# Designing a nanobody against an Actinomycetes thioesterase

The target is a thioesterase from Actinomycetes, possibly a single domain of it.

Target sequence: MTALPPHRETVRDEWIDYNGHVMDGYYSVIFGHAIDAVMTGIGIDADYRKRTGCTLYTLESHVRFLREVKPGTTIEVHPRVVDVDAKRLRLCFEMVVDDTVVATQESMTIHIDQRAGRSSPWPDEIRSFCEDLVEPPPDYAGRAVGMAVRSG

Starting nanobody, numbered sequentially along its chain: QVQLQESGGGLVQAGGSLRLSCAASGRTSSIAIMGWFRQAPGKEREFVATVLVIDGSAVYADFVKGRFTLSRDNAKNMVYLQMNSLKPEDTAVYYCGAFVVDYDGLRFGEFNYWGQGTQVTVSS

A model of the two together, with the target as the first chain:
């Protein structure tokens, strides 16, 4: 049956800051690898990009850093498709260590045709595949960075 | 929101070279694709070369790959097209194009912007 597998990798020593933990910027690198895995899983791989000139382009991401990650740790990033329309794909990711969520990312993405110089609709088969994977968004979806403003 | 200004066109003999420049100004942080298209008399505007802003990856039309090189100066919001080994068939008005996605989580807009064009004429 259709499913997107988690992305797995081991934290590299060069990702570690002076406090002995993964530096914030490398969480974003790991999520980038996870988006690449999603692209491959839905059919937007290197051959697709070369043949069509089309790719997936990230419009916005929101990242939450929940726990420190130590060197040598094996991480899994679990993707969730939370919405898809004619041109856009909304994804949520959970980065997991030993069954504990250590970070999350929500991403809005769009299908881009570089040759035409604009966005374009998904091929029917890619859109249908993504539609079959749609799940309810997690509780953190749709959050923005901000401060609560108390009425006065 | 985005203004594009081309320069570098002109008359050149076959086999010659030209370098086109495009300066982007205005709300340039929202540009997703930037590059070059061309239009010869009586023909539709056609793709020449474009780059994705996020990762710098470039694509070229089959007819120009190997002769033209697209480059970018992110600090100056400039895109260049180095055109070598020019042929009479390359004669056209060359347009700088930009594709903007204006997304803030609540609103979504897509816009294409074009420069005024710069004439390239290749004589035999």
């Amino acid at each position: 049956m259709t499913a997107l597998p988690p992305h797995r990798e081991t934290v590299r020593d060069e990702w570690i800051d002076y406090n002995g933990h993964v530096m914030d910027g490398y969480y974003s690198v790991i999520f980038g690898h996870a988006i690449d895995a999603v692209m491959t899983g839905i059919g937007i791989d290197a051959d697709y990009r070369k043949r069509t000139g089309c790719t997936l382009y990230t419009l916005e991401s929101h990242v939450r850093f929940l726990r420190e990650v130590k060197p040598g740790t094996t991480i899994e990033v679990h993707p969730r498709v939370v919405d898809v329309d004619a041109k856009r794909l909304r994804l949520c990711f959970e980065m997991v260590v030993d069954d504990t969520v250590v970070a999350t990312q929500e991403s809005m993405t769009i299908h881009i045709d570089q040759r035409a110089g604009r966005s374009s609709p998904w091929p029917d088969e890619i859109r249908s595949f993504c539609e079959d994977l749609v799940e309810p968004p997690p509780d953190y979806a749709g959050r923005a960075v901000g401060m609560a403003v108390r009425s006065g | 929101q985005v203004q594009l200004q081309e320069s570098g066109g002109g008359l050149v003999q076959a086999g010659g070279s030209l370098r086109l420049s495009c300066a982007a100004s205005g709300r340039t942080s929202s540009i997703a694709i930037m590059g070059w298209f061309r239009q010869a008399p009586g023909k539709e505007r056609e793709f020449v070369a474009t780059v994705l802003v996020i990762d710098g990856s470039a694509v070229y039309a089959d007819f120009v790959k190997g002769r033209f090189t697209l480059s970018r100066d992110n600090a100056k919001n400039m895109v260049y097209l180095q055109m070598n080994s020019l042929k009479p068939e390359d004669t056209a008005v060359y347009y700088c194009g930009a594709f903007v996605v204006d997304y803030d989580g609540l609103r979504f807009g897509e816009f294409n912007y074009w420069g005024q064009g710069t004439q390239v004429t290749v004589s035999s």

Every structure here is a prediction, and each binding outcome is computed from the modelled interface rather than measured.

## CDR2 and CDR3 along the target's strands

In the starting design, the first parent, binder L52 in CDR2 rests against target Y57, I112 and Q114, while binder F99 in CDR3 lies along target G117, R118 and S119. What happens with L52Y and F99Y?

Result: The variant is predicted to be severely damaging, and it has no reliable pose. Both replacements add a hydroxyl that would need a partner if buried, but neither can be singled out.

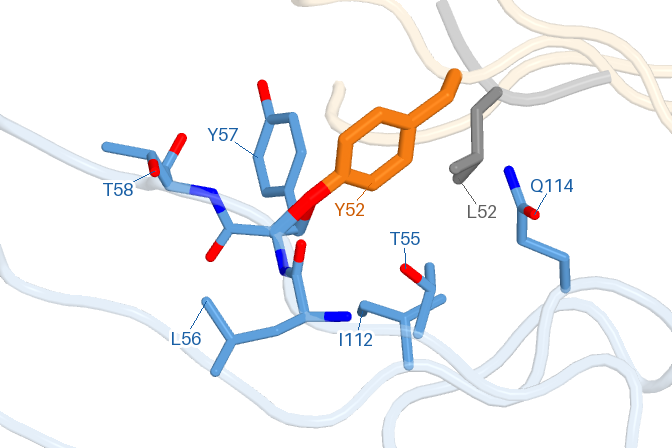
L52Y is shown near target Y57, I112 and Q114, with the old side chain gray, the new one orange and target residues blue. In every panel, a dashed line is a polar contact in that particular model; the text follows the consensus of the predictions, so the two can differ.

What if the same two binder residues shrink instead, through L52G and F99L?

Result: Binding is predicted to be greatly impaired, again without a dependable pose. Glycine has no side chain and leucine lacks a flat ring, so lost packing is plausible.

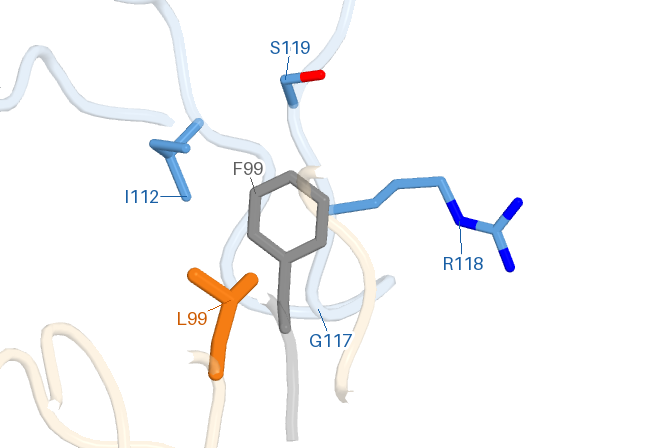
F99L is shown with target I112, G117, R118 and S119.

Binder S57 in CDR2 hydrogen bonds through its backbone to target Q114, and binder Y103 in CDR3 contacts target L59, E60 and M108. How do S57A and Y103E fare?

Result: The pair is predicted to be highly damaging. A57 keeps the backbone bond, but E103 brings a negative charge near target E60, making repulsion the likelier cause. Binder F37 also loses target A116, and binder F108 loses target R88.

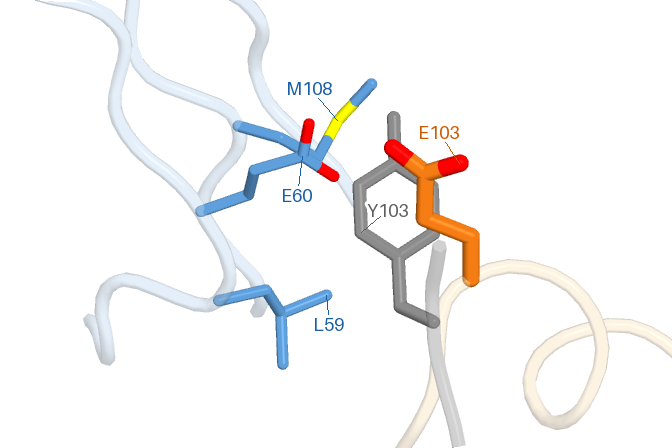
Y103E appears beside target L59, E60 and M108.

What follows when L52R changes the leucine against target I112 and Y103W enlarges the ring against target L59?

Result: These replacements are predicted to impair binding severely, leaving the pose uncertain. Arginine may suit a partly nonpolar site poorly, though the tryptophan could also contribute.

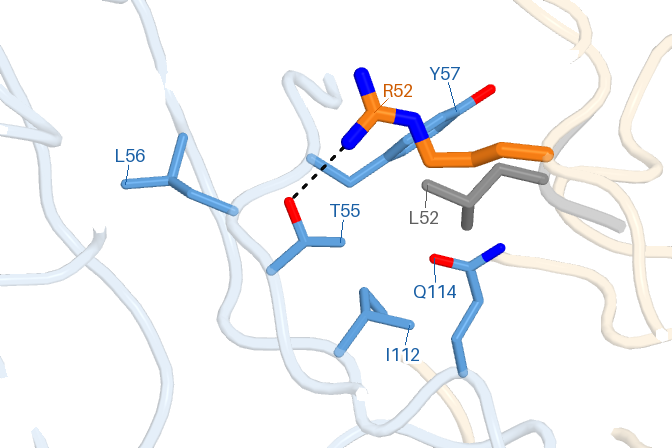
L52R is drawn with target Y57, I112 and Q114.

## Polar and nonpolar contacts across the loops

In CDR3, binder D104 only grazes target E60, while binder E110 forms a salt bridge with target K87 and a hydrogen bond with target S119. What do D104N and E110F do?

Result: The variant is predicted to be very damaging. The nanobody adopts a different pose, with F110 against target Y57 and N104 making no lasting contact. Phenylalanine can supply neither of the glutamate's polar interactions, which probably helped set the orientation.

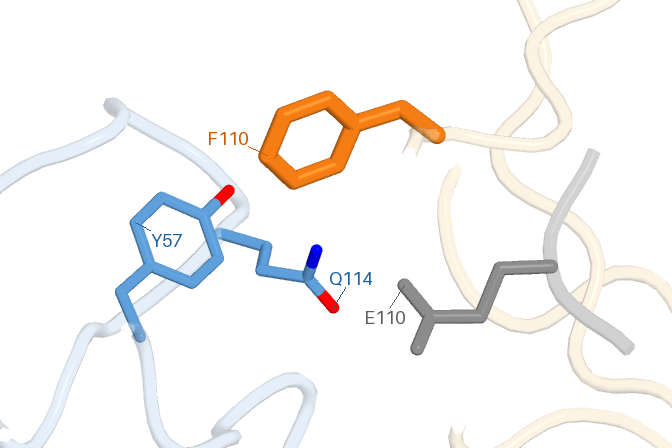
E110F is shown near target Y57 and Q114, with the old binder overlaid on the new pose.

Binder I54 in CDR2 leans on target Y57, and binder Y103 covers target L59, E60 and M108. How does I54F with Y103P compare with the parent?

Result: The combination is predicted to impair binding. F54 still meets target Y57, but P103 only brushes target L59. Binder F108 loses target R88 and I110, although binder T50 gains a backbone hydrogen bond to target Q114. Proline may reshape CDR3 as well as covering less surface.

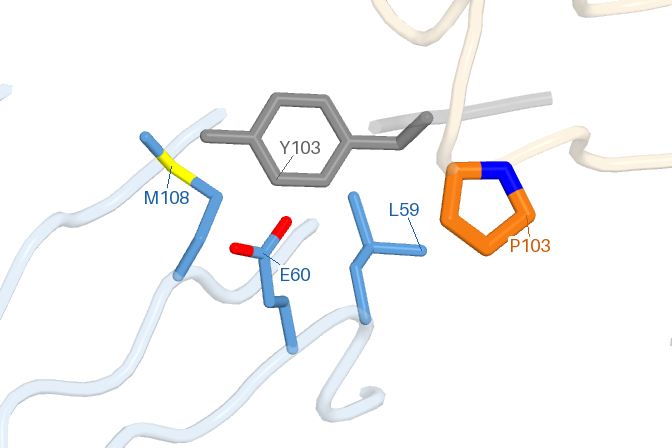
Y103P sits beside target L59, E60 and M108.

Binder F99 lines target G117 to S119, and binder E110 pairs with target K87 and S119. What is the effect of F99Y and E110Q?

Result: Binding is predicted to be strongly impaired. Y99 keeps the old contacts and adds target I112, whereas Q110 loses both polar interactions and merely skims target I110. Binder Y103 loses target M108, and binder F108 loses target R88 and I110. The missing negative charge is the likelier explanation.

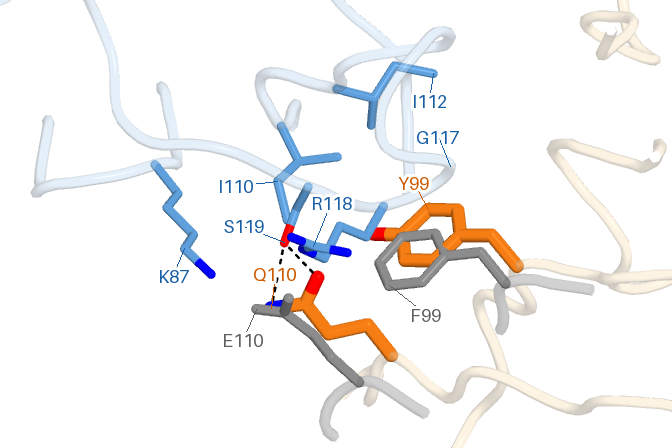
F99Y and E110Q are shown with target K87, I110, I112 and G117 to S119.

Binder T50 in CDR2 hydrogen bonds to the backbone of target Q114. What happens when T50Q accompanies F99M, which replaces the ring along target G117 to S119?

Result: This variant is predicted to be severely damaging, with no trustworthy pose. Glutamine may be too long for threonine's bond, and flexible methionine may pack less well than a ring.

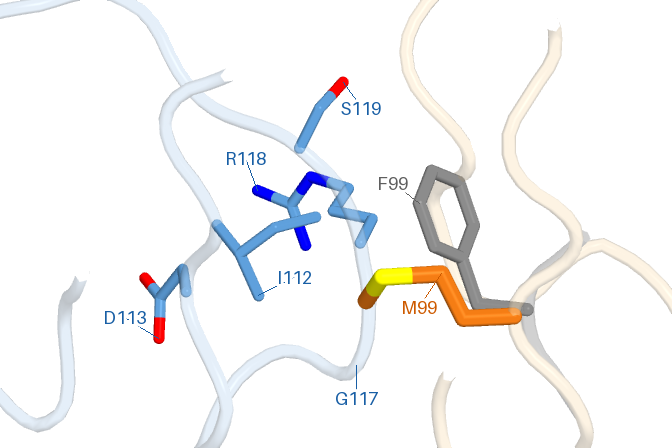
F99M is shown near target I112 and G117 to S119, with the variant overlaid on the earlier pose.

In CDR3, binder G105 scarcely reaches target E60, and binder N112 hydrogen bonds to the backbone of target G117. How do G105Y and N112A fare?

Result: Together they are predicted to impair binding. Neither new residue holds a contact, and binder F108 loses target R88. Alanine cannot make the side-chain bond, and replacing glycine may restrict the loop.

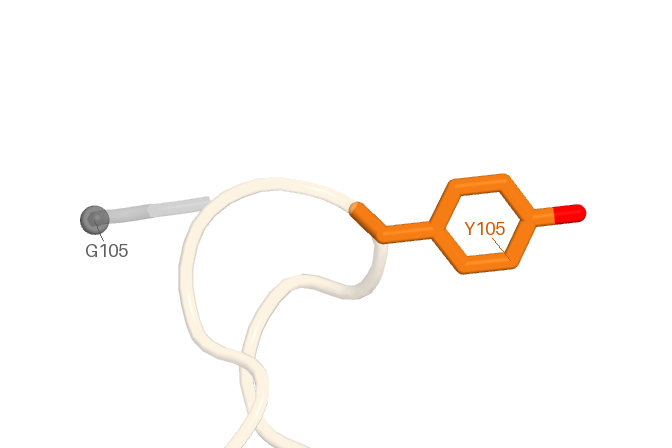
G105Y is shown with the old binder overlaid on the new pose and no target residue close enough to draw.

## CDR1 and CDR3 around target Y57, L59 and I112

Binder I33 in CDR1 touches target I112 and G117, and binder L52 also rests on target I112. What do I33S and L52Q do?

Result: The pair is predicted to be highly damaging, and no convincing pose emerges. Two polar side chains probably make poor partners for the target's isoleucine.

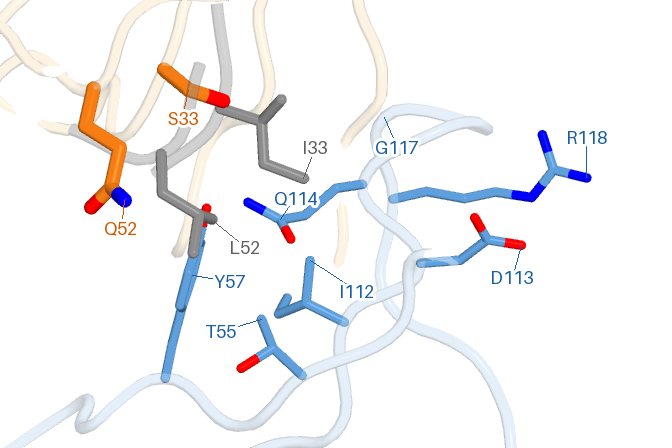
I33S and L52Q are drawn with target Y57, I112, Q114 and G117.

Binder A32 in CDR1 contacts target Y57, and binder F108 in CDR3 contacts target L59, R88 and I110. What follows from A32I and F108Y?

Result: The variant is predicted to be advantageous and becomes the parent. I32 stays on target Y57. Y108 packs against target L59, E60, R88 and M108, hydrogen bonds to E60, and bonds through its backbone to R88. Binder E110 gains a salt bridge with target R88, while binder Y103 gives up its contacts. The tyrosine hydroxyl plausibly suits the acidic E60, but isoleucine's larger nonpolar surface may share the credit.

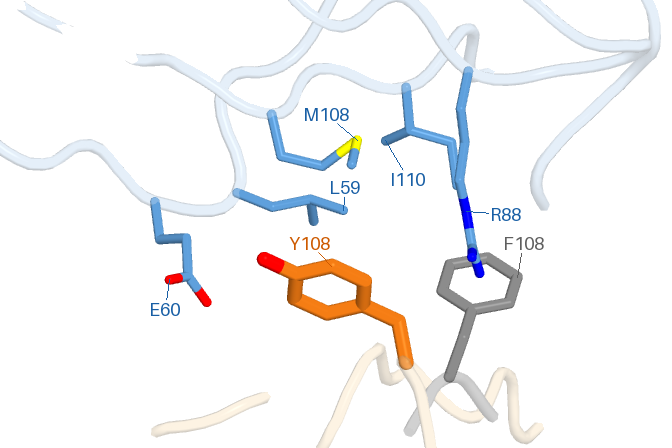
F108Y is shown with target L59, E60, R88, M108 and I110.

With binder I32 on target Y57 and binder Y108 spanning target L59, E60, R88 and M108, how do I32Q and Y108T fare?

Result: They are predicted to impair binding greatly, and the pose becomes unreliable. Threonine has a hydroxyl but lacks tyrosine's reach and ring, and glutamine may suit target Y57 less well.

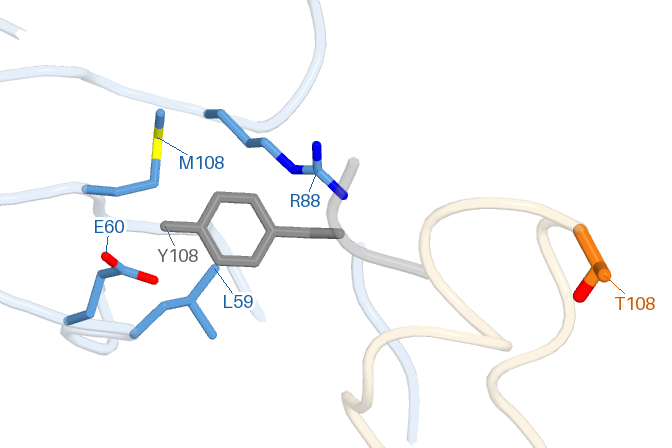
Y108T is shown near target L59, E60, R88 and M108, with the variant overlaid on the earlier pose.

Binder Y108 hydrogen bonds to target E60 and R88, and binder E110 engages target K87, R88 and S119. What do Y108F and E110D do?

Result: The pair is predicted to be damaging. F108 touches only target L59 and R88, without either hydrogen bond. D110 retains target K87 and S119 but loses R88, while binder T50 gains a backbone bond to target Q114. The missing hydroxyl, the shorter acid, or both may be responsible.

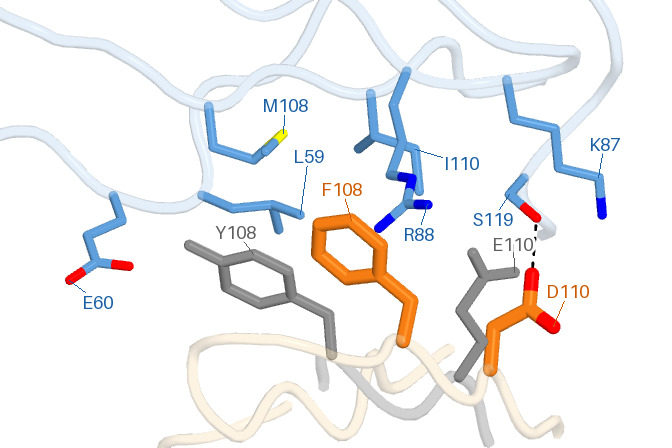
Y108F and E110D appear with target L59, E60, K87, R88 and S119.

Binder F99 lies along target G117 to S119, while binder D104 has no stable contact in this parent. What is the effect of F99W and D104E?

Result: The variant is predicted to improve binding and is carried forward as the parent. W99 keeps the old contacts and adds target I110 and I112, while E104 stays uninvolved, so the broader ring is the likelier contributor. Binder Y103 regains target L59 and hydrogen bonds to its backbone. Binder R107 takes over the backbone bond to target R88 as binder Y108 leaves that residue, and binder I54 loses target Y57.

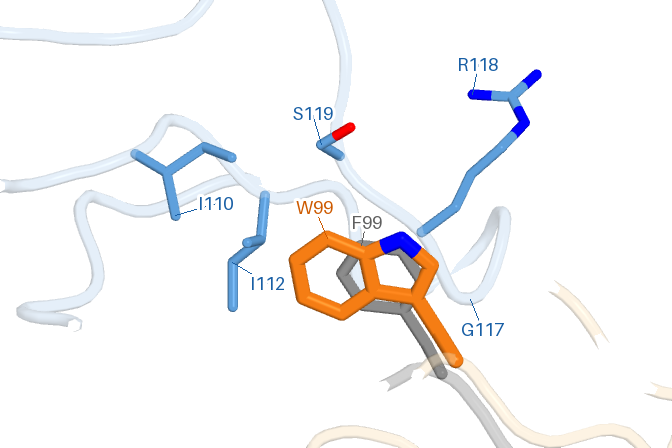
F99W is shown with target I110, I112, G117, R118 and S119.

## The target I112 patch and the loop edges

Binder I33 contacts target I112 and G117, and binder L52 contacts target I112 and Q114. What happens with I33V and L52I?

Result: Although chemically conservative, these replacements are predicted to be severely damaging, with no credible pose. Valine is shorter and isoleucine branches closer to the backbone, suggesting that shape matters here as well as hydrophobicity.

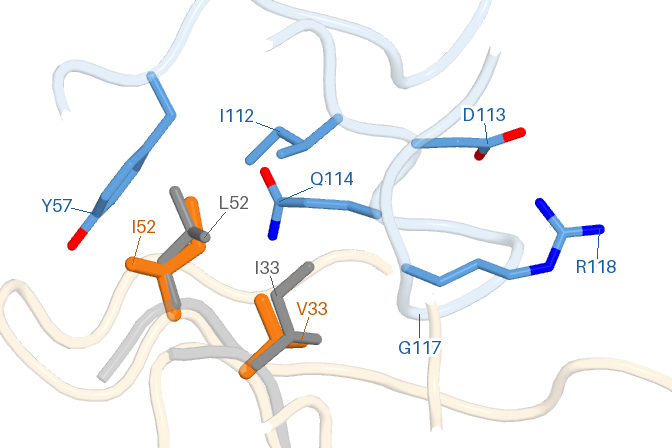
I33V and L52I are shown near target I112, Q114 and G117, with the variant overlaid on the earlier pose.

Binder I33 meets target I112 and G117, whereas binder L106 in CDR3 makes no consistent contact. How do I33G and L106H fare?

Result: Binding is predicted to be greatly impaired. G33 loses its contacts, and H106 only grazes target E60. Binder W99 loses target I110 and S119, and binder R107 loses its bond to target R88, though binder I54 regains target Y57. I33 may therefore support the tryptophan as well as touching the target.

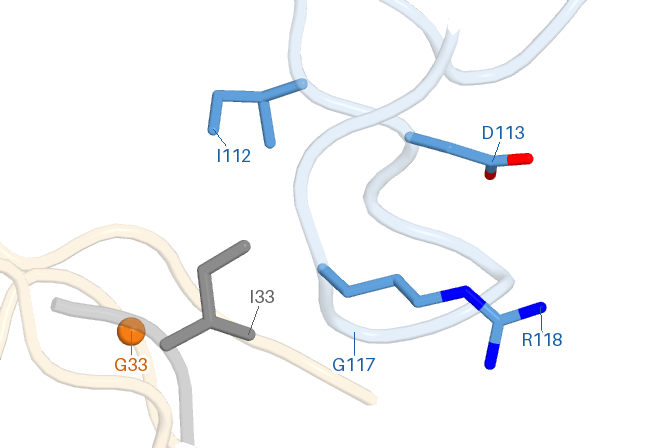
I33G is drawn with target I112, D113, G117 and R118.

Binder A58 in CDR2 has no lasting contact, while binder Y103 packs against target L59 and bonds to its backbone. What do A58I and Y103L do?

Result: The pair is predicted to be tolerated, with little change, and the parent stays. L103 keeps the packing without the hydrogen bond, and I58 brushes target Q114. Binder T50 gains a backbone bond to Q114, binder L52 loses that residue, and binder I54 regains target Y57. Nonpolar contact at binder position 103 may suffice in this parent.

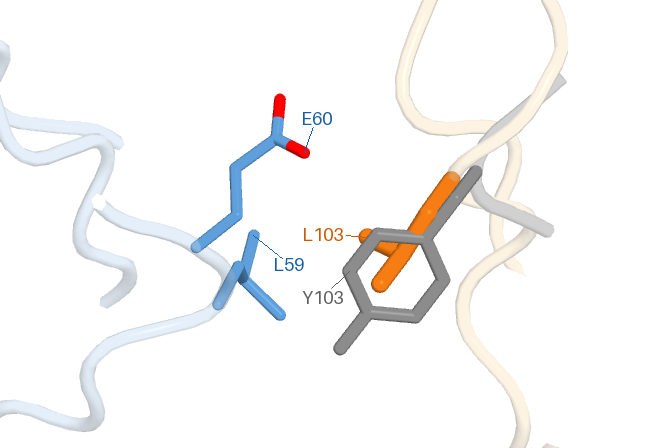
Y103L is shown beside target L59 and E60.

What if Y103L, replacing the tyrosine on target L59, comes with L106G at a binder position without steady contacts?

Result: This variant is also predicted to be tolerated and does not displace the parent. L103 only skims target L59 and E60, and G106 makes no stable contact. Binder R107 loses its bond to target R88, while binder T50 gains a backbone bond to target Q114. This part of CDR3 seems to contribute little, perhaps because binder Y108 covers the same patch.

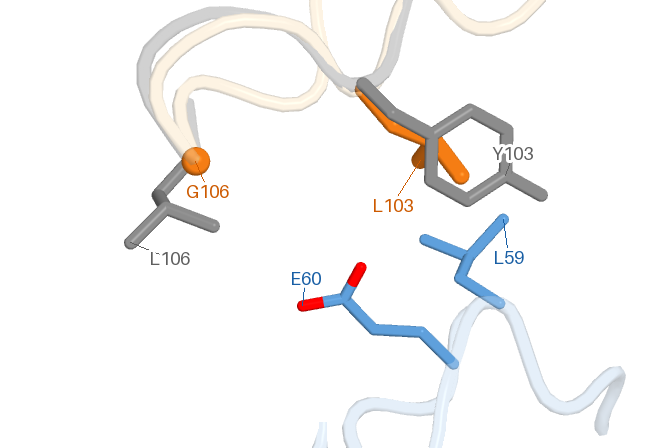
Y103L and L106G are shown with target L59 and E60.

## What this target wants from a binder

The best design carries A32I, F99W, D104E and F108Y. It is predicted to bind far better than the start, with a confidently modelled interface.

Final sequence: QVQLQESGGGLVQAGGSLRLSCAASGRTSSIIIMGWFRQAPGKEREFVATVLVIDGSAVYADFVKGRFTLSRDNAKNMVYLQMNSLKPEDTAVYYCGAWVVDYEGLRYGEFNYWGQGTQVTVSS

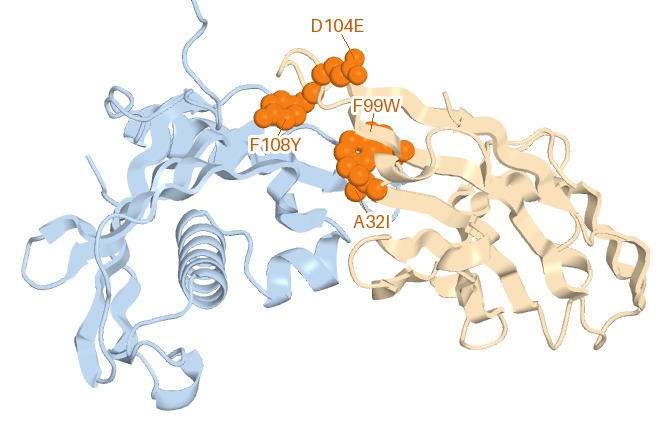
The whole final complex shows the target in pale blue, the binder in pale orange and the side chains changed from the start as orange spheres.

Because replacements always come in pairs, preferences at single positions are inferences. The predictions favor a nonpolar cluster around target I112, made of binder I33, L52 and a broad W99 that also spans target I110 and G117 to S119. They favor binder I32 on target Y57 and binder Y108 on target L59 and M108, with a hydrogen bond to target E60.

Among polar contacts, they favor an acid at binder 110, preferably glutamate, facing target K87 and S119, with binder T50 and N112 bonding to the backbone of target Q114 and G117. Binder F37, F47, V59 and V101 add packing against target A116, R115, Q114 and L59, respectively, but are never varied.

Binder positions 58 and 106 appear more forgiving, and 103 accepts leucine in the final background. The predictions argue against altering binder I33 or L52, removing the ring at 99 or 108, neutralizing 110, or placing proline at 103 or an acid there beside target E60.